Mutating a nanobody against a Micromonospora AP2 domain-containing protein

The target was an AP2 domain-containing protein from Micromonospora, or possibly one domain of it: MIVEQHWWNGDRTVRGRRDVYIRTDGQRWEVQAQIGGESGRSRVQECPSRAAATILADAWRGNHPAWRELPH

The starting binder was a nanobody of 116 residues: QVQLQESGGGLVQPGGSLRLSCAASGDISSFLVLGWYRQSPGKQRELVATIASNGKQNHVYSVKGRFTISRENAKNAWYLQMNSLKPEDTGVYYCHAYNEFQPLSWGQGTQVTVSS

A model of the two together, with the target as the first chain:
Amino acid sequence: MIVEQHWWNGDRTVRGRRDVYIRTDGQRWEVQAQIGGESGRSRVQECPSRAAATILADAWRGNHPAWRELPH
Amino acid sequence: QVQLQESGGGLVQPGGSLRLSCAASGDISSFLVLGWYRQSPGKQRELVATIASNGKQNHVYSVKGRFTISRENAKNAWYLQMNSLKPEDTGVYYCHAYNEFQPLSWGQGTQVTVSS
């Protein structure tokens, strides 16, 4: 699976850091919420399409103004 | 852990309406995202709609304009109003809740059948 999109909530602390990823292998799509940076906790949901993954990733980011898309 | 239970499924003719309910065993105001998914025979479970803690709703293209997600925090419940139902909407509908502090929560499912 490769990263298609990646967002970060702008929080530089390990405890407060949140990341959201859209991942794909060309057939399968996943949204991952990463809580507490690389060594933290993950929540993963499989999606049938890019469109569904995009909707879910937006929902999991909520309305917080500090989210920014990162290069991958 | 919060337990989820779906209700309101049934058999309905094309063009008909159903209202699904998800009842939670605890306070839902802390969940970031509440949602509905469905699964047709032989297919993967797919997203139908979400509602965020701030009230922002999203619906997948195939149901936009026909289905409406809503929430009632005082009753620890959320709903899917399904109008203009089509045979393609047939499947088992699951409610879903996302919270950073708990494993992802799913209900047991309620069957919706749209057939003449």

The site combined a helical stretch of the target, including Ile55, Asp58, Ala59 and Trp60, with strands bearing Arg18, Ala33, Ile35, Arg43 and Gln45. The binder's CDR1 and CDR2 loops met the helix, CDR3 lay mainly against the strands, and framework residues added packing. Residues are numbered sequentially along each chain, not by an antibody scheme. All structures and binding outcomes here were computed rather than measured. Each variant was made from, and compared with, the best design so far, called the incumbent.

Thr50Asp replaced a CDR2 threonine that rested on target Ala59. The variant was predicted to engage the target less strongly than the starting design. It had no reliable modelled pose, but a carboxylate may be poorly suited to lying against alanine's methyl group.

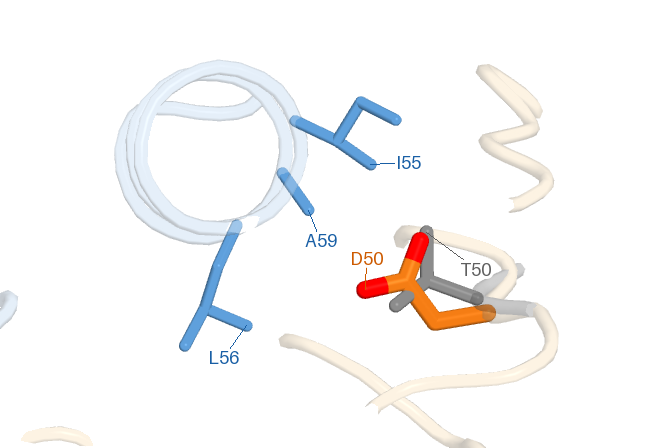
Thr50Asp is overlaid on the earlier pose, with the old side chain gray, the new one orange, and target Ile55, Leu56 and Ala59 blue. These views use one predicted model apiece and draw its polar contacts as dashes; the text counts only contacts that most of the models share.

Asn54His/Asn58Glu/Glu100Asp/Pro103Tyr altered two marginal contacts along with Asn58, which lay on target Ile55, and Glu100, which touched target Ile35 and formed a salt bridge with target Arg18. Together the mutations lowered predicted affinity. The binder could not be placed with confidence, and no one mutation could be blamed.

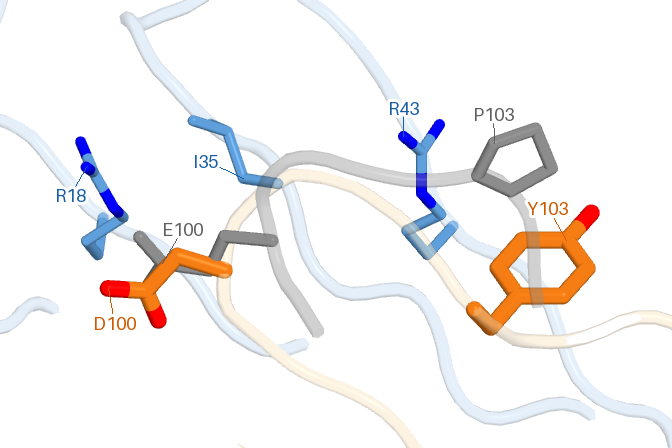
Glu100Asp and Pro103Tyr are overlaid on the earlier pose beside target Arg18, Ile35 and Arg43.

Phe31Ile changed a CDR1 residue with no consistent target contact. This binder was computed to underperform the incumbent. Its pose was uncertain, and the contacts did not explain the loss.

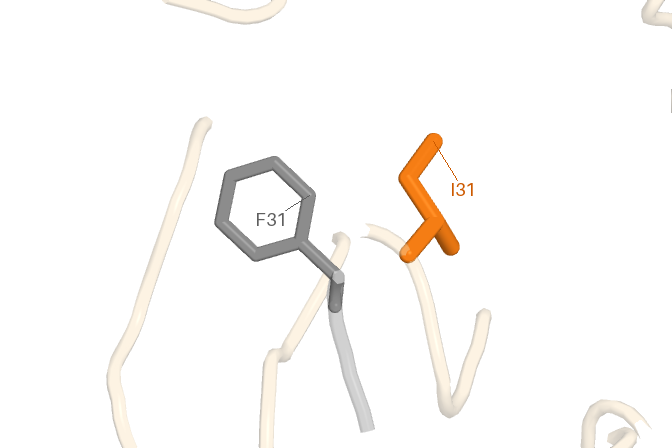
Phe31Ile is shown with no target residue close enough to draw.

Asn54Ser/His59Met/Glu100Leu/Gln102Leu changed two peripheral CDR2 residues, the salt-bridging Glu100, and Gln102, which made a backbone hydrogen bond to target Arg43. In the model, the binder appeared to bind less tightly. No dependable pose emerged, though losing the charge pair with target Arg18 may have contributed.

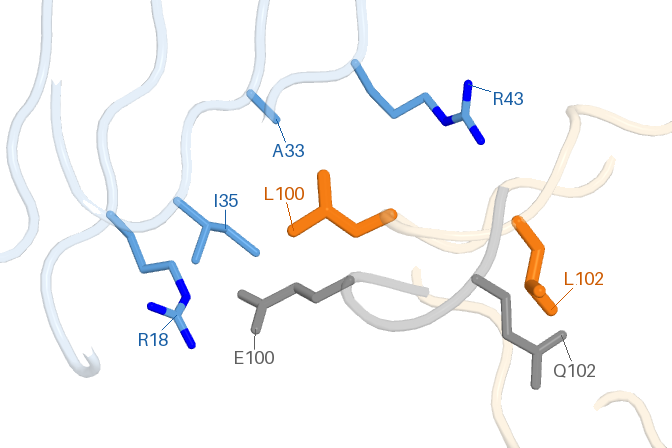
Glu100Leu and Gln102Leu are shown with target Arg18, Ala33, Ile35 and Arg43.

Asn58Arg lengthened the CDR2 side chain lying on target Ile55. Predicted affinity climbed sharply, and the variant became the incumbent. Arg58 packed along target Ile55, Asp58 and Ala59, hydrogen-bonded to target Asn63, and replaced binder Lys56 as the salt-bridge partner of target Asp58. Arginine probably suited this helix because its long stem could cover nonpolar surface while its tip reached the acid.

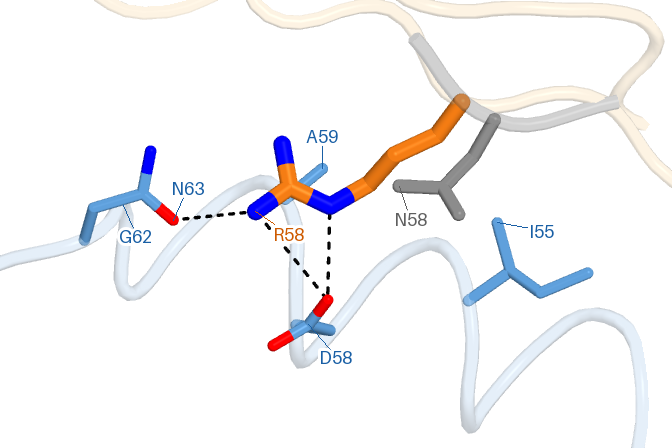
Asn58Arg is shown with target Ile55, Asp58, Ala59 and Asn63.

Tyr98Arg replaced a CDR3 ring nestled against target Ala33, Arg43 and Trp60. The mutation was predicted to impair binding severely. No pose was trustworthy, but a positive charge beside target Arg43, with aromatic packing removed, was a plausible cause.

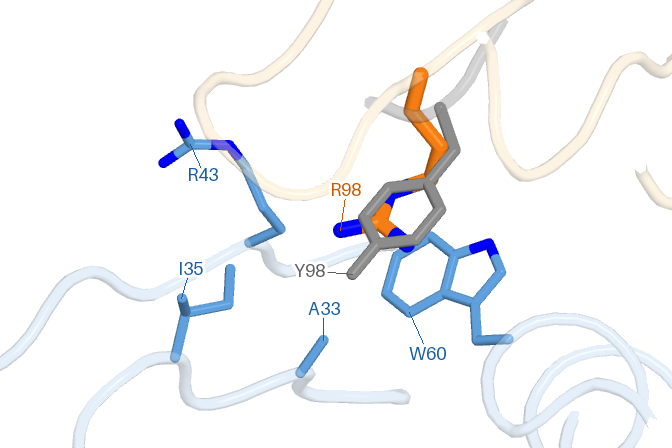
Tyr98Arg is overlaid on the earlier pose beside target Ala33, Arg43 and Trp60.

Glu100Trp exchanged the acid paired with target Arg18 for a large aromatic residue. The variant was predicted to engage the target far less strongly than the incumbent. Trp100 touched target Arg18, Val20, Ala33, Ile35 and Trp67, but the salt bridge and the backbone hydrogen bonds to target Arg41 and Arg43 disappeared. In this background, broader packing apparently did not repay the lost polar contacts.

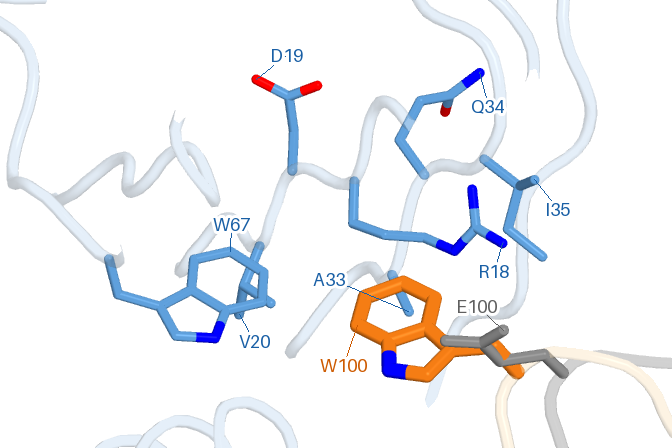
Glu100Trp is shown with target Arg18, Val20, Ala33, Ile35 and Trp67.

Leu104Asp put an acid where leucine had leaned on target Arg43 and Trp60. It greatly lowered predicted affinity and left the pose unresolved. Lost nonpolar contact may have gone uncompensated in this version of the loop.

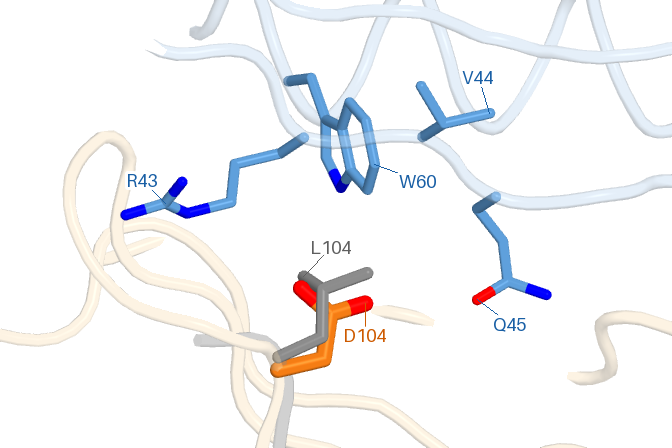
Leu104Asp is overlaid on the earlier pose beside target Arg43, Gln45 and Trp60.

Val33Ile/Glu100Arg/Pro103Ala enlarged a valine touching target Ala59 and Trp60, reversed the charge facing target Arg18, and removed a proline that grazed target Arg43. The binder fell far short of the incumbent in predicted binding. Without a reliable pose, repulsion between Arg100 and the target's arginines was only one possible reason.

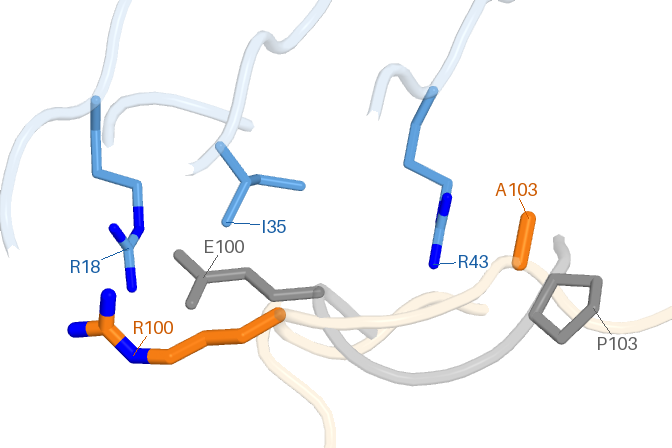
Glu100Arg and Pro103Ala are overlaid on the earlier pose beside target Arg18, Ile35 and Arg43.

Tyr98Phe removed only the hydroxyl from the ring against target Ala33, Arg43 and Trp60. The modelled binder appeared to bind much less tightly and had no settled pose. No hydrogen bond had been seen for that hydroxyl, so the contacts left the result unexplained.

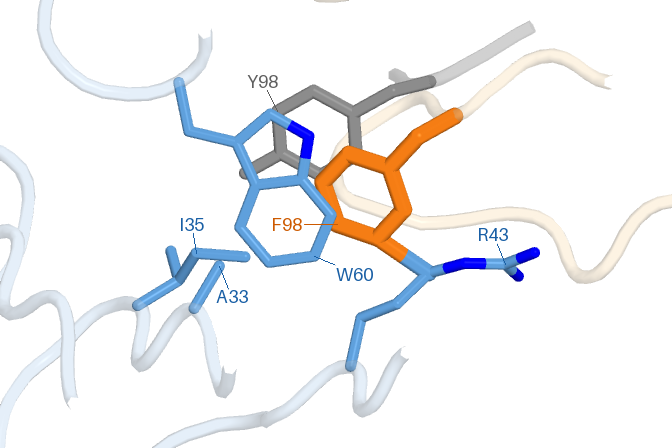
Tyr98Phe is shown with target Ala33, Ile35, Arg43 and Trp60.

Val33Trp/Asn54His/Leu104Trp enlarged two residues touching target Trp60 and changed one that brushed target Asn63. Predicted affinity dropped steeply, and no convincing complex formed. The two tryptophans may have crowded surfaces already occupied by smaller side chains.

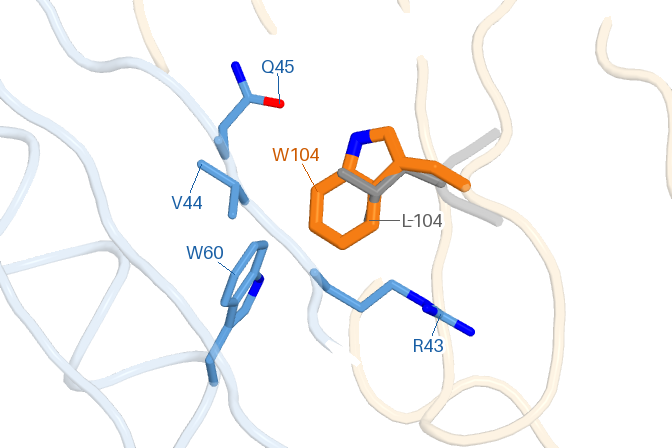
Leu104Trp is overlaid on the earlier pose beside target Arg43, Gln45 and Trp60.

Asn54His/Arg58Trp/His96Leu replaced the arginine paired with target Asp58 and two residues at the fringe of the interface. The combination was expected to impair binding greatly. Its pose was uncertain, with the missing salt bridge a likely contributor.

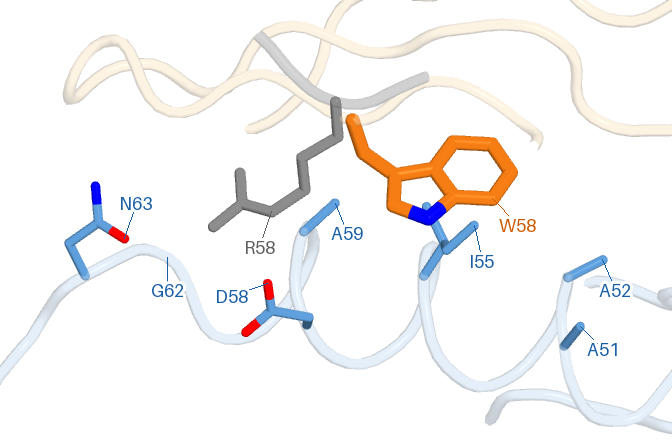
Arg58Trp is overlaid on the earlier pose beside target Ile55, Asp58, Ala59 and Asn63.

Asn99Trp enlarged a CDR3 residue that only skimmed target Arg43. The variant was predicted to engage the target much less strongly than the incumbent and could not be placed reliably. So faint an original contact did not account for the loss.

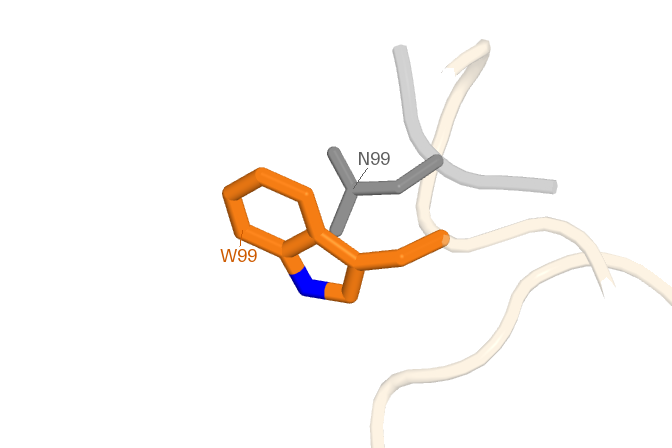
Asn99Trp is shown with no target residue close enough to draw.

Tyr98Phe/Asn99Asp/Gln102Glu changed three neighbours of target Arg43, which respectively packed against it, skimmed it and made a backbone hydrogen bond to it. The set raised predicted affinity and joined Arg58 in the incumbent. Phe98 kept the tyrosine's partners, while Asp99 and Phe101 gained backbone hydrogen bonds to target Arg43 and position 102 lost its own. Pro103 took over from Leu104 in packing against that arginine. Added negative charge probably suited these basic strands. Since Tyr98Phe alone had fared badly, one or both acids seemed to have changed what position 98 could tolerate.

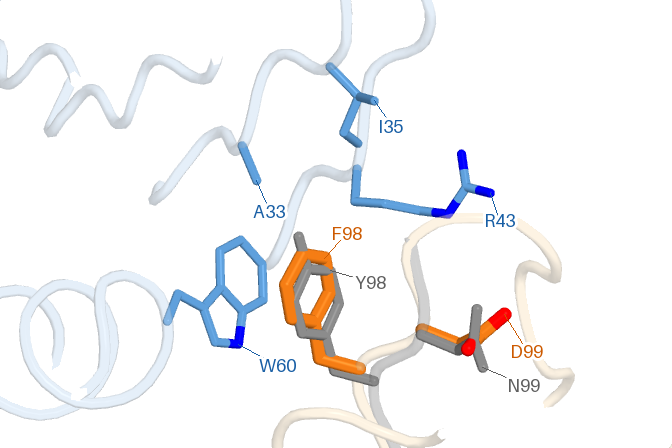
Tyr98Phe and Asn99Asp are shown with target Ala33, Ile35, Arg43 and Trp60.

Arg58His/Phe98Ile/Asp99Trp/Glu102Trp replaced the partner of target Asp58, the ring on target Trp60, and both new acids near target Arg43. This binder was computed to underperform the incumbent by a wide margin. No clear pose emerged, perhaps because both halves of the interface were disturbed.

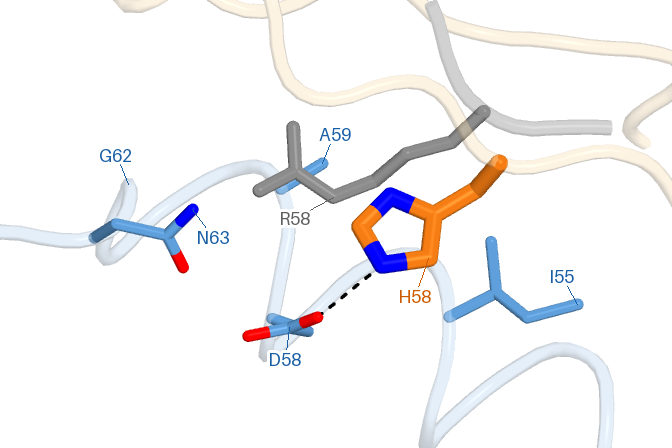
Arg58His, one of this variant's mutations, is shown with target Ile55, Asp58 and Ala59.

Arg58His alone shortened the side chain spanning target Ile55, Asp58 and Ala59. The binder appeared, by prediction, to bind far less tightly, and its placement was doubtful. Histidine, shorter and mostly uncharged, probably could not sustain the salt bridge.

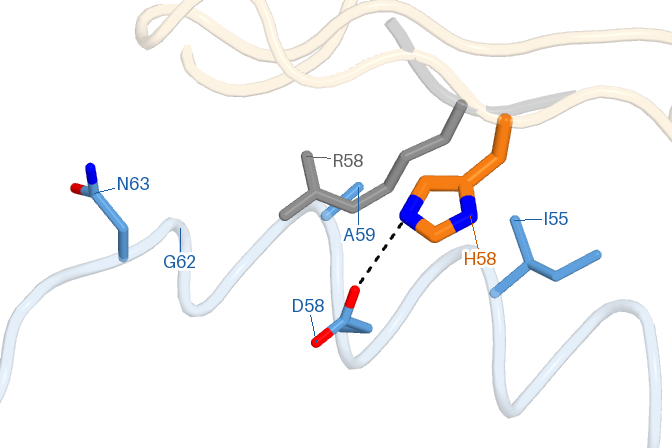
Arg58His is shown with target Ile55, Asp58, Ala59 and Asn63.

Ala52Thr/Glu100Trp/Phe101Glu/Leu104Asp changed two residues then lacking steady contacts, Ala52 and Leu104, together with Glu100, paired with target Arg18, and Phe101, which touched target Arg41 and Arg43. Predicted affinity climbed, and all four mutations were carried forward. Trp100 packed against target Arg18, Val20, Ala33, Gln34, Ile35 and Trp67, made a backbone hydrogen bond to target Arg43, and hydrogen-bonded to the backbone of target Trp60. Glu101 and Asp104 formed salt bridges with target Arg18 and Arg43, respectively. Thr52 met target Ala59 and Leu32 met target Trp60, although Arg58 lost some packing.

Glu100Trp and Leu104Asp had each been strongly unfavorable alone in an earlier incumbent. Here Glu101 plausibly took over the charge pairing and freed position 100 for packing, while Leu104 no longer had a steady contact to lose. No variant isolated these contributions.

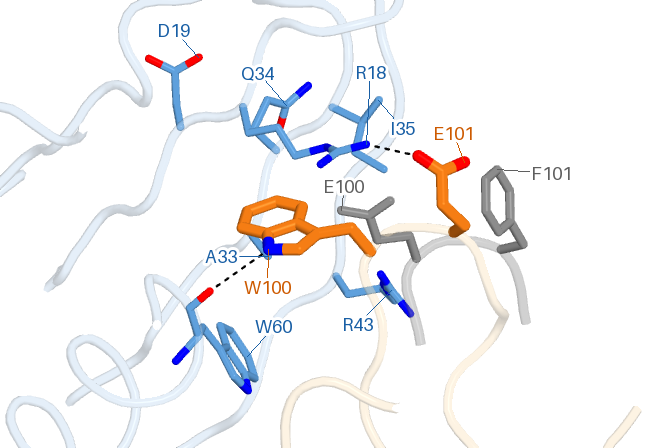
Glu100Trp and Phe101Glu are shown with target Arg18, Ala33, Ile35, Arg43 and Trp60.

His59Asp/Phe98Asp/Glu101Asp replaced a histidine grazing target Ile55, the ring against target Ala33, Arg43 and Trp60, and the partner of target Arg18. The mutations were predicted to impair binding severely, and the pose was unresolved. Extra negative charge probably could not substitute for the ring, and the shorter acid at 101 may have lacked reach.

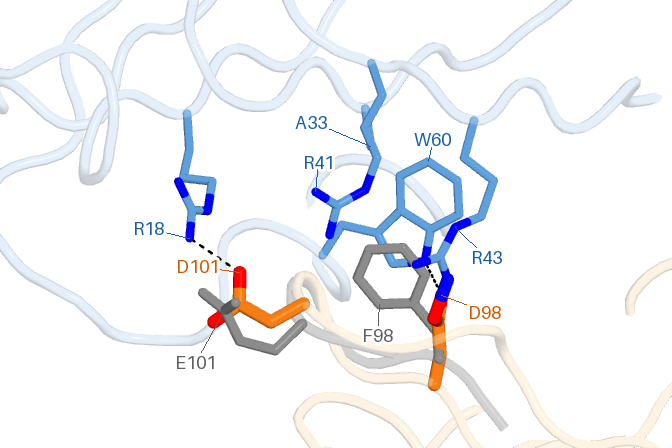
Phe98Asp and Glu101Asp are shown with target Arg18, Ala33, Arg43 and Trp60.

The best design overall carried Ala52Thr/Asn58Arg/Tyr98Phe/Asn99Asp/Glu100Trp/Phe101Glu/Gln102Glu/Leu104Asp. It had a confidently modelled interface and far better predicted binding than the starting nanobody.

Its sequence was: QVQLQESGGGLVQPGGSLRLSCAASGDISSFLVLGWYRQSPGKQRELVATITSNGKQRHVYSVKGRFTISRENAKNAWYLQMNSLKPEDTGVYYCHAFDWEEPDSWGQGTQVTVSS

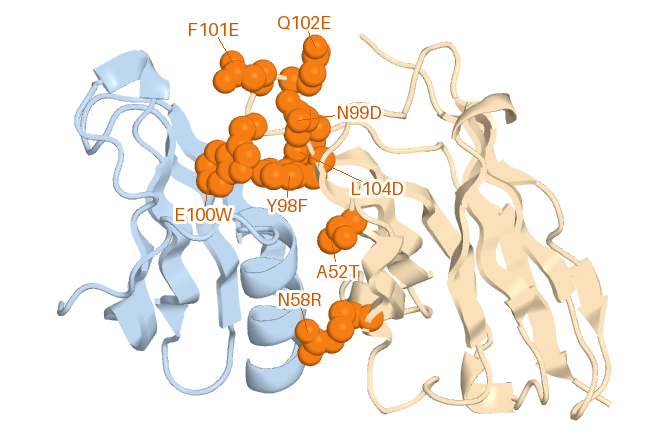
The whole final complex is shown with the target pale blue, the binder pale orange, and side chains that differ from the start as orange spheres.

Against the target's helix, the predictions favored arginine at binder position 58, lying on target Ile55 and pairing with target Asp58, the only gain traced to a single mutation. Compact Val33, Thr50 and Thr52 covered target Ala59, with the binder's framework contacts left in place. Against the strands, they favored an aromatic ring at 98 and an acidic CDR3, with Glu101 and Asp104 meeting target Arg18 and Arg43 and the loop backbone hydrogen-bonding to the latter. Tryptophan at 100 was favored on the nonpolar patch around target Ile35 only in a design where another acid paired with target Arg18.

The predictions disfavored an acid at binder position 50, histidine at 58, isoleucine at 31, tryptophan at 99, and every variant that removed the ring at 98 or added arginine to CDR3. Phe98, Trp100 and Asp104 were favored only in combination with other mutations, so they are best carried together with their CDR3 neighbours.